# Tuning a nanobody against an acylneuraminate cytidylyltransferase family protein

The starting design is a nanobody modelled against an acylneuraminate cytidylyltransferase family protein from Bacteroidota, resting on helices and loops with both its CDRs and its framework.

Target sequence: MKILAVIPARGGSKGIPRKNIKMLGSKPLIAYSIDVALESQLFDDIIVSTEDDEIAAVASEYGAKVPFLRRKELANDTAPTIDVLVDLLQNEMIARESYDAICLLQCTTPFRDLKEVSKAVEQFKNSNADSLVSVRKVPDHFNPHWTFERNIQGNLKIATGDKHLITRRQELPEAFYRDGSVYLTKVSVILEQKSLFGQSIAYVENKFELEVNLDTMKDWKVAENMLVQ

Starting nanobody: QVQLAESGGGLVQPGGSLRLSCSASGGTFLIRVMGWYRQAPGKQRELVASIRLSRSGTTNYADSVKGRFTISRDNVEKRVYLEMNNLKPEDTAVYYCNAARGYKNYWGQGTQVTVSS

This is the structural model for those sequences.
Amino acid sequence: MKILAVIPARGGSKGIPRKNIKMLGSKPLIAYSIDVALESQLFDDIIVSTEDDEIAAVASEYGAKVPFLRRKELANDTAPTIDVLVDLLQNEMIARESYDAICLLQCTTPFRDLKEVSKAVEQFKNSNADSLVSVRKVPDHFNPHWTFERNIQGNLKIATGDKHLITRRQELPEAFYRDGSVYLTKVSVILEQKSLFGQSIAYVENKFELEVNLDTMKDWKVAENMLVQ
Amino acid sequence: QVQLAESGGGLVQPGGSLRLSCSASGGTFLIRVMGWYRQAPGKQRELVASIRLSRSGTTNYADSVKGRFTISRDNVEKRVYLEMNNLKPEDTAVYYCNAARGYKNYWGQGTQVTVSS
Repeated sequence: MKILAVIPARGGSKGIPRKNIKMLGSKPLIAYSIDVALESQLFDDIIVSTEDDEIAAVASEYGAKVPFLRRKELANDTAPTIDVLVDLLQNEMIARESYDAICLLQCTTPFRDLKEVSKAVEQFKNSNADSLVSVRKVPDHFNPHWTFERNIQGNLKIATGDKHLITRRQELPEAFYRDGSVYLTKVSVILEQKSLFGQSIAYVENKFELEVNLDTMKDWKVAENMLVQ
Repeated sequence: QVQLAESGGGLVQPGGSLRLSCSASGGTFLIRVMGWYRQAPGKQRELVASIRLSRSGTTNYADSVKGRFTISRDNVEKRVYLEMNNLKPEDTAVYYCNAARGYKNYWGQGTQVTVSS
């Protein structure tokens, strides 16, 4: 199986200016994702998708490839990730390589355990699923069967659409949330279904204790504190 | 386990110079970046300088030390150095050697640098 690691890194960012090349400890944020991808030796190539020349230079310095820049219309706040991946895969330089799958490694999840990334790739290769996502368990109090959504009338409905709440904790189905660490998707699923997930979604439960998703400066300070502890 | 040993701290007059040295031992094959942090009383530990141990040798400096401090490395001896010139009272801190691989950080015990007349 030929897997391309893709690290999306646009130059504009909300909340944290120049986030993807801002120093987190001793190296820029983007270098965390590049380094784990290189050290894993699991990927046939490692590409940073960016429209920004400075980010491209930093990415290349850390050992990723930037064979071409992302189109600027795919680098705004509203461009969906799936559109970025479709555009990347349709580029002739990428299409001619005939990759079987993409591994999406977001910059905003910098703390990845190498063993957990290896498990994810191995599980994806052994499955017949369209995609694999890294996940963590939802605590019981936040289980979808114990949550509500607001309806059109401004009242609550059970989030799952069930008529009655499950009353016993032991009867709750396990629920999972994606942690942003690893996404693996077949190229055919991305191009034909315009989907990061497809119809069948395998998973790996991420056991790594450091969970960080960098959206705000508060998140950034938490991540910095983890590095100096 | 990675172990870091610092040396070269001390008392110096403003405008003076010091050279910090740090050696790394134990599992150093996995270390990708080394550098120096400092912590002044009542402040958070902050990056001073870092150097990548790969072929690129990319360096990075805090704005407050650019042009005055120089980080360098000896990959054979697994050492890094911090040449500190034109020292100012604001540079007074405990300086910690740092080694990083991915998210993991390793720290020395620190060496005091005091800049005072």

Residues are numbered sequentially along each chain, without an antibody numbering scheme. The nanobody's Arg32, Arg52 and Arg101 form salt bridges with the target's helical Asp35 and Glu39, while its Tyr37, Leu47 and Ser50 gather around the target's loop residue Ser26. Its Tyr103 lies against the target's Phe111, Phe208 and Leu210.

Every structure and outcome here comes from computer prediction, with nothing measured in the laboratory. Each round makes one substitution in the incumbent, the best nanobody so far, and is judged against it.

## 1. Asn105 to Tyr

In CDR3, Asn105 touches the target's Leu227 and hydrogen-bonds to its backbone. What does a large aromatic side chain do here?

It is predicted to be tolerated, scoring about level with the incumbent, which stays. The tyrosine touches the target's Gly25 and Leu227 and hydrogen-bonds to Ser26 and Tyr32, and further contacts appear elsewhere. These gains may only offset the lost bond to Leu227.

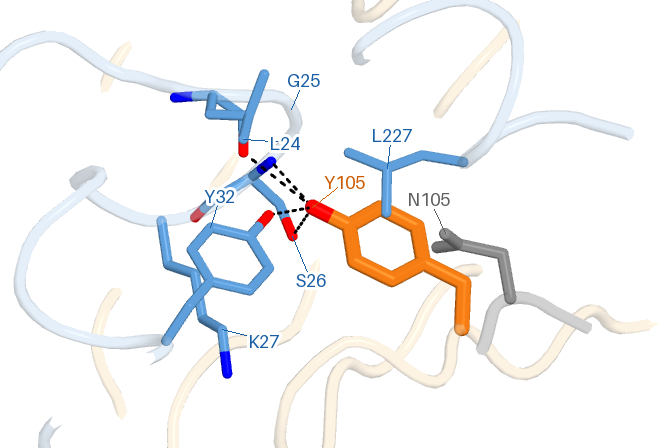
Asn105 to Tyr near Ser26, Tyr32 and Leu227, with the old side chain gray, the new one orange and target residues blue. Throughout, dashed lines are the polar contacts of just the one model drawn; the text follows the consensus of the predictions, so the two can differ.

## 2. Arg32 to Ile

Arg32, in CDR1, lies against the target's Glu39 and forms a salt bridge with it. Can a hydrophobic residue take its place?

Predicted binding is weaker, and arginine stays. The variant has no reliable modelled placement, but a likely cause is that isoleucine offers this acidic surface neither charge nor hydrogen bonds.

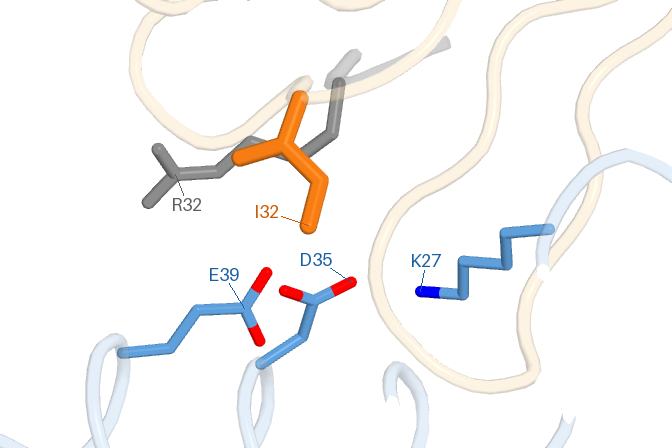
Arg32 to Ile, with the target's Lys27, Asp35 and Glu39.

## 3. Asn105 to Met

Asn105 still holds its hydrogen bond to the backbone of the target's Leu227. How does a flexible, nonpolar chain compare?

The score is essentially unchanged, so asparagine remains. Methionine rests against Leu227 without the hydrogen bond, suggesting that this bond is dispensable.

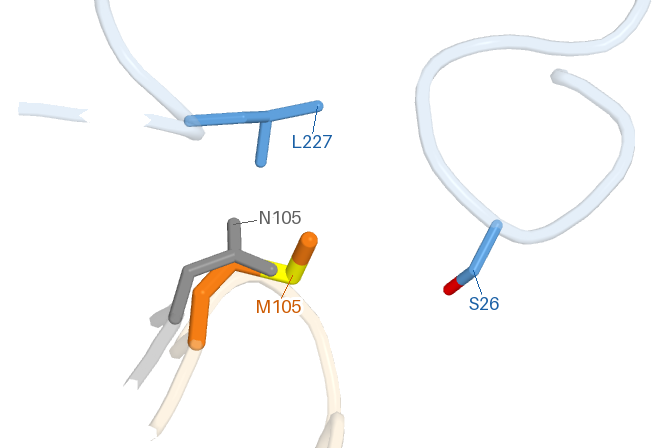
Asn105 to Met beside the target's Ser26 and Leu227.

## 4. Leu30 to Tyr

Leu30, in CDR1, makes no consistent contact with the target. Does tyrosine change anything?

The substitution is predicted to be advantageous and gives a new incumbent. Tyr30 lies against the target's Glu39, while the nanobody's Val33 and the backbone of its Gly102 engage the target's Lys27. The longer, flat side chain probably reaches surface that leucine could not.

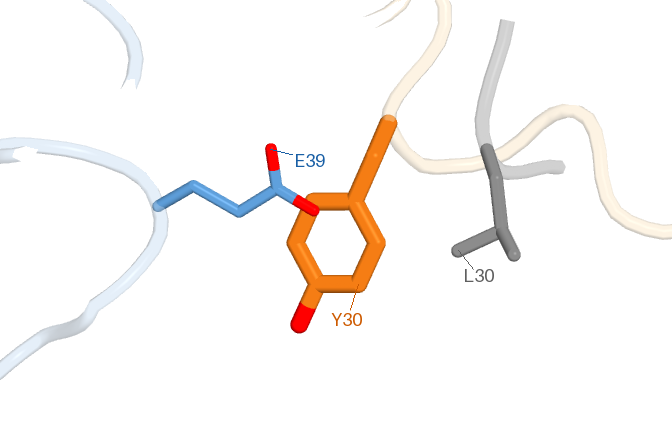
Leu30 to Tyr beside the target's Glu39.

## 5. Tyr30 to Asp

Tyr30 now rests on the target's Glu39. What follows if it becomes a short acid?

The variant scores below the incumbent and is set aside. Its placement is too uncertain to read contacts from, though aspartate plausibly gives up the ring's packing and repels Glu39.

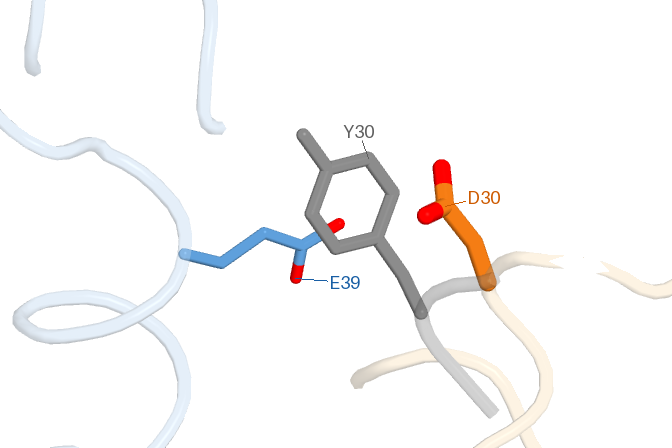
Tyr30 to Asp next to the target's Glu39.

## 6. Ser56 to Ala

Ser56, in CDR2, only grazes the target's Glu61. Does its hydroxyl matter?

Alanine is predicted to be tolerated, with no clear gain, so serine stays. It brushes Glu61 just as lightly, suggesting that the hydroxyl contributes little.

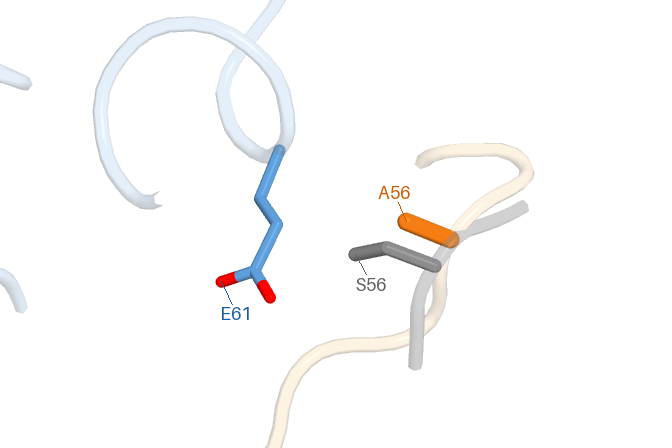
Ser56 to Ala near the target's Glu61.

## 7. Ser50 to Asn

Ser50, in CDR2, sits against the target's Ser26 and hydrogen-bonds to its backbone. Can a larger polar residue do the same job?

The substitution is predicted to be severely damaging and is dropped. No dependable pose emerges. The space beside Ser26 may fit a hydroxyl but be too tight for an amide.

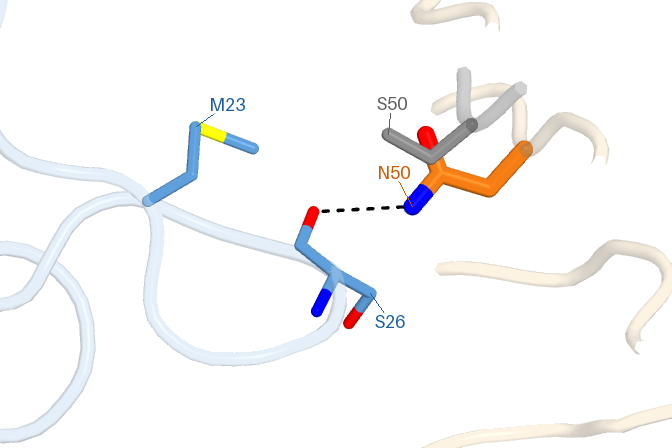
Ser50 to Asn, with the target's Met23 and Ser26.

## 8. Thr58 to Pro

Thr58, also in CDR2, hydrogen-bonds to the target's Glu61. What happens with proline, which cannot donate that bond?

This design scores far above the incumbent and replaces it. Pro58 nestles against the target's Glu61 and Tyr62, and the nanobody's Asn60 gains a hydrogen bond to Tyr62. The ring probably supplies a well-fitting nonpolar surface and may also stiffen the backbone in a useful shape.

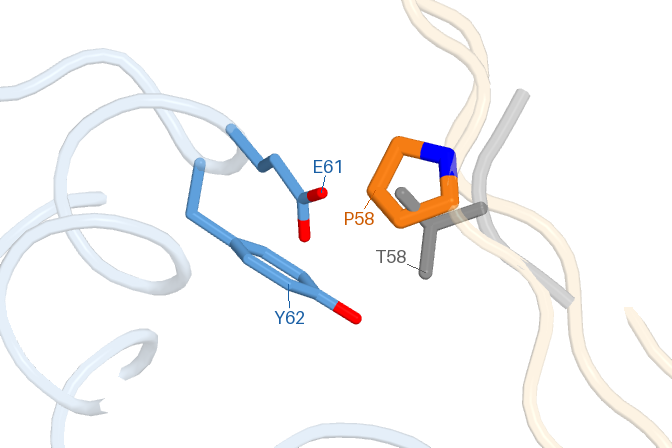
Thr58 to Pro against the target's Glu61 and Tyr62.

## 9. Pro58 to Asp

Pro58 now contacts the target's Glu61 and Tyr62. How would a carboxylate fare there?

The variant is predicted to bind much more weakly, so proline stays. The model cannot place it confidently. Losing the ring and bringing a negative charge toward Glu61 could both contribute.

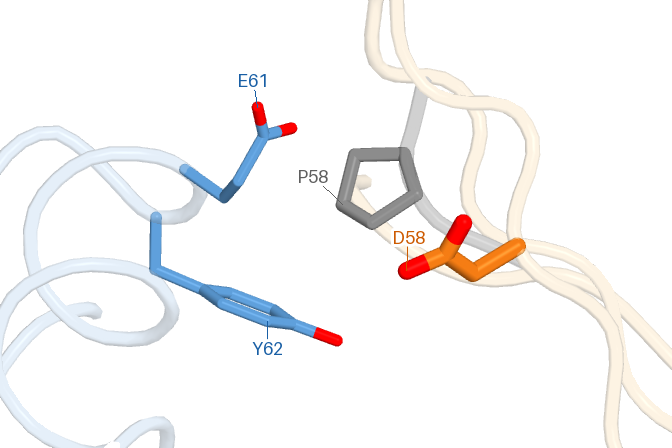
Pro58 to Asp, with the target's Glu61 and Tyr62.

## 10. Arg101 to His

In CDR3, Arg101 lies along the target's Glu39 and forms a salt bridge with it. Can histidine stand in?

It is predicted to destabilize the complex greatly, and arginine is kept. No trustworthy pose results. Histidine is shorter and mostly uncharged at neutral pH, so it probably cannot sustain the bridge.

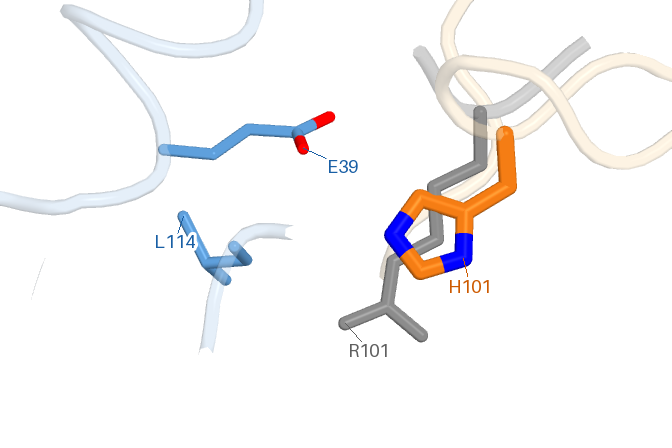
Arg101 to His, with the target's Glu39 and Leu114.

## 11. Pro58 to Asn

Pro58 still rests on the target's Glu61 and Tyr62. What about a neutral hydrogen-bond donor in its place?

Predicted binding is far weaker, leaving the incumbent unchanged. Asn58 hydrogen-bonds to Glu61, as threonine did, but the nanobody's Arg32, Val33 and Arg52 lose contacts with the target's Leu38, Lys27 and Tyr62, respectively. Since a neutral residue also fares poorly, proline's shape seems to matter beyond simply avoiding charge.

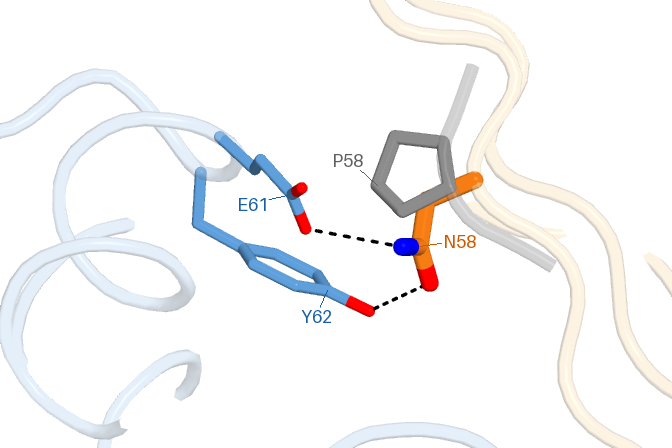
Pro58 to Asn beside the target's Glu61 and Tyr62.

## 12. Tyr30 to Pro

Tyr30 presents its ring to the target's Glu39. How does proline behave in this loop?

It scores far below the incumbent and is discarded. Pro30 makes no lasting target contact, and the nanobody's Arg32 leaves the target's Leu38 while gaining a salt bridge to Glu39. Leucine also lacked contact here, so the size of the drop may reflect an additional distortion of CDR1.

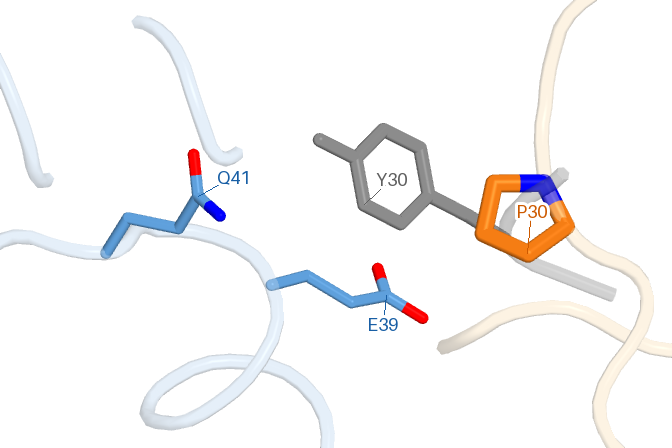
Tyr30 to Pro, with the target's Glu39 and Gln41.

## 13. Arg52 to Leu

Arg52, in CDR2, forms a salt bridge with the target's Asp35, touches Tyr62 and hydrogen-bonds to the Tyr62 backbone. What comes of trading it for leucine?

The variant is predicted to bind more tightly and becomes the incumbent. Leu52 lies against Tyr62, while the nanobody's Arg32 takes over both the salt bridge and the backbone bond. Arg32 gives up its packing on the target's Asp35 and Leu38, and the nanobody's Ser56 loses a bond to the target's Glu61 backbone. One arginine apparently suffices for this polar role, leaving leucine to cover the aromatic ring.

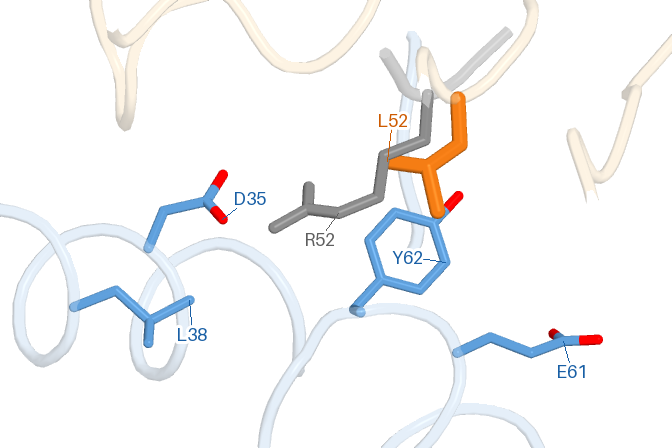
Arg52 to Leu among the target's Asp35, Leu38, Glu61 and Tyr62.

## 14. Arg32 to Asn

Arg32 now links the target's Asp35 and the backbone of its Tyr62. Will a shorter polar residue serve?

The substitution is predicted to be damaging, so arginine remains. Asn32 hydrogen-bonds to Asp35 but loses the salt bridge and the link to Tyr62. Together with the isoleucine result, this suggests a need for both length and positive charge.

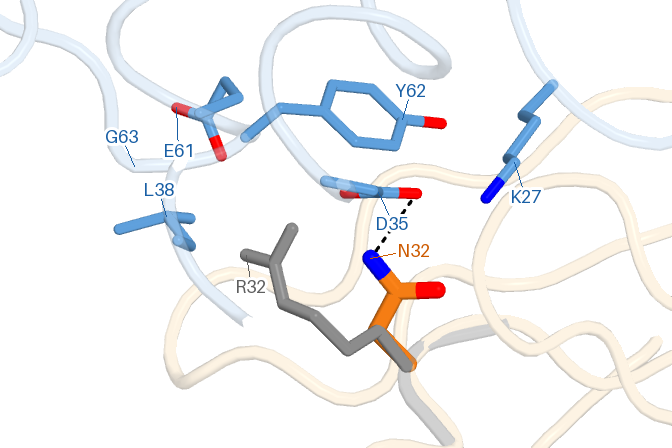
Arg32 to Asn, with the target's Asp35, Leu38 and Tyr62.

## 15. Leu52 to Val

Leu52 sits against the target's Tyr62. Is a smaller hydrophobic residue equivalent?

Predicted binding is much weaker, and leucine is retained. Valine still touches Tyr62, so the contacts alone do not explain the drop. Its shorter reach may leave a looser fit.

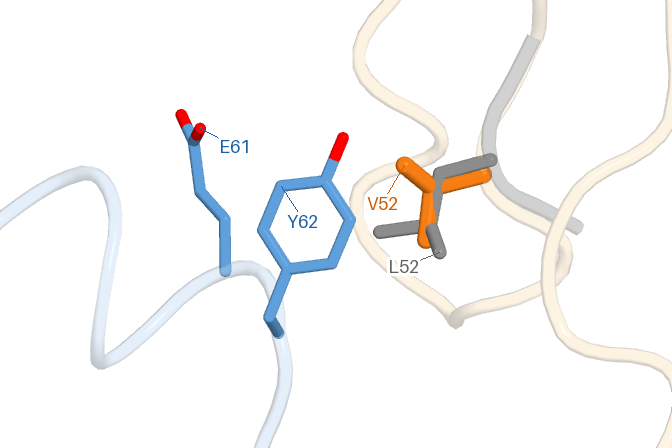
Leu52 to Val beside the target's Glu61 and Tyr62.

## 16. Asn105 to Val

In the incumbent, Asn105 hydrogen-bonds to the backbone of the target's Leu227. How does a compact, branched side chain do?

It scores below the incumbent, which stands. Valine touches Leu227 without the hydrogen bond, but so did the tolerated methionine. Branching close to the backbone may be the difficulty, although methionine was tried in an earlier design.

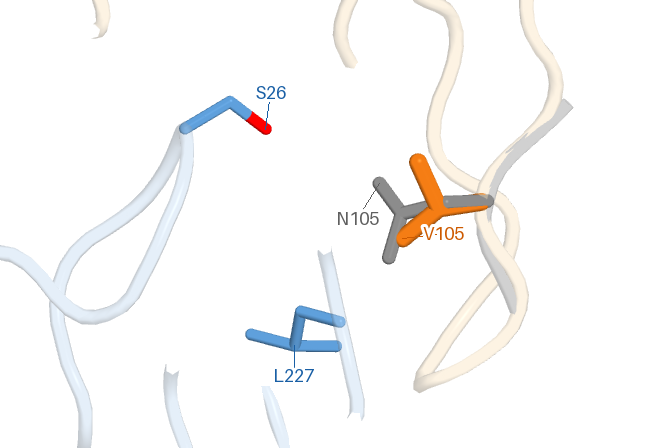
Asn105 to Val near the target's Ser26 and Leu227.

## The resulting design

The best design carries Leu30 to Tyr, Thr58 to Pro and Arg52 to Leu. It scores far above the start, and its interface is predicted with confidence.

Final nanobody: QVQLAESGGGLVQPGGSLRLSCSASGGTFYIRVMGWYRQAPGKQRELVASILLSRSGPTNYADSVKGRFTISRDNVEKRVYLEMNNLKPEDTAVYYCNAARGYKNYWGQGTQVTVSS

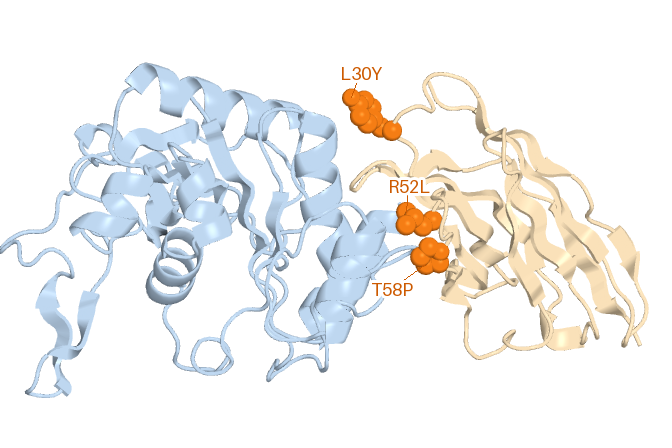
The whole final complex, with the target pale blue, the nanobody pale orange and the side chains that differ from the start as orange spheres.

## What this target wants

The predictions favor long, positive side chains facing the target's acidic helix: the nanobody's Arg32 for Asp35 and its Arg101 for Glu39, with its Tyr30 also resting on Glu39. Around the target's Glu61 and Tyr62, they favor well-fitted nonpolar residues, leucine at nanobody position 52 and proline at 58.

Beside the target's Ser26, the nanobody's small Ser50 is preferred to asparagine. The nanobody's Tyr37, Leu47, Asn60, Tyr103 and Trp107 also line the modelled interface, but were never varied. Position 56 accepts alanine, and position 105 accepts tyrosine or methionine, all without predicted gain.

The predictions argue against aspartate at nanobody positions 30 and 58, proline at 30, asparagine at 58, valine at 52 or 105, and shorter or neutral replacements for Arg32 and Arg101.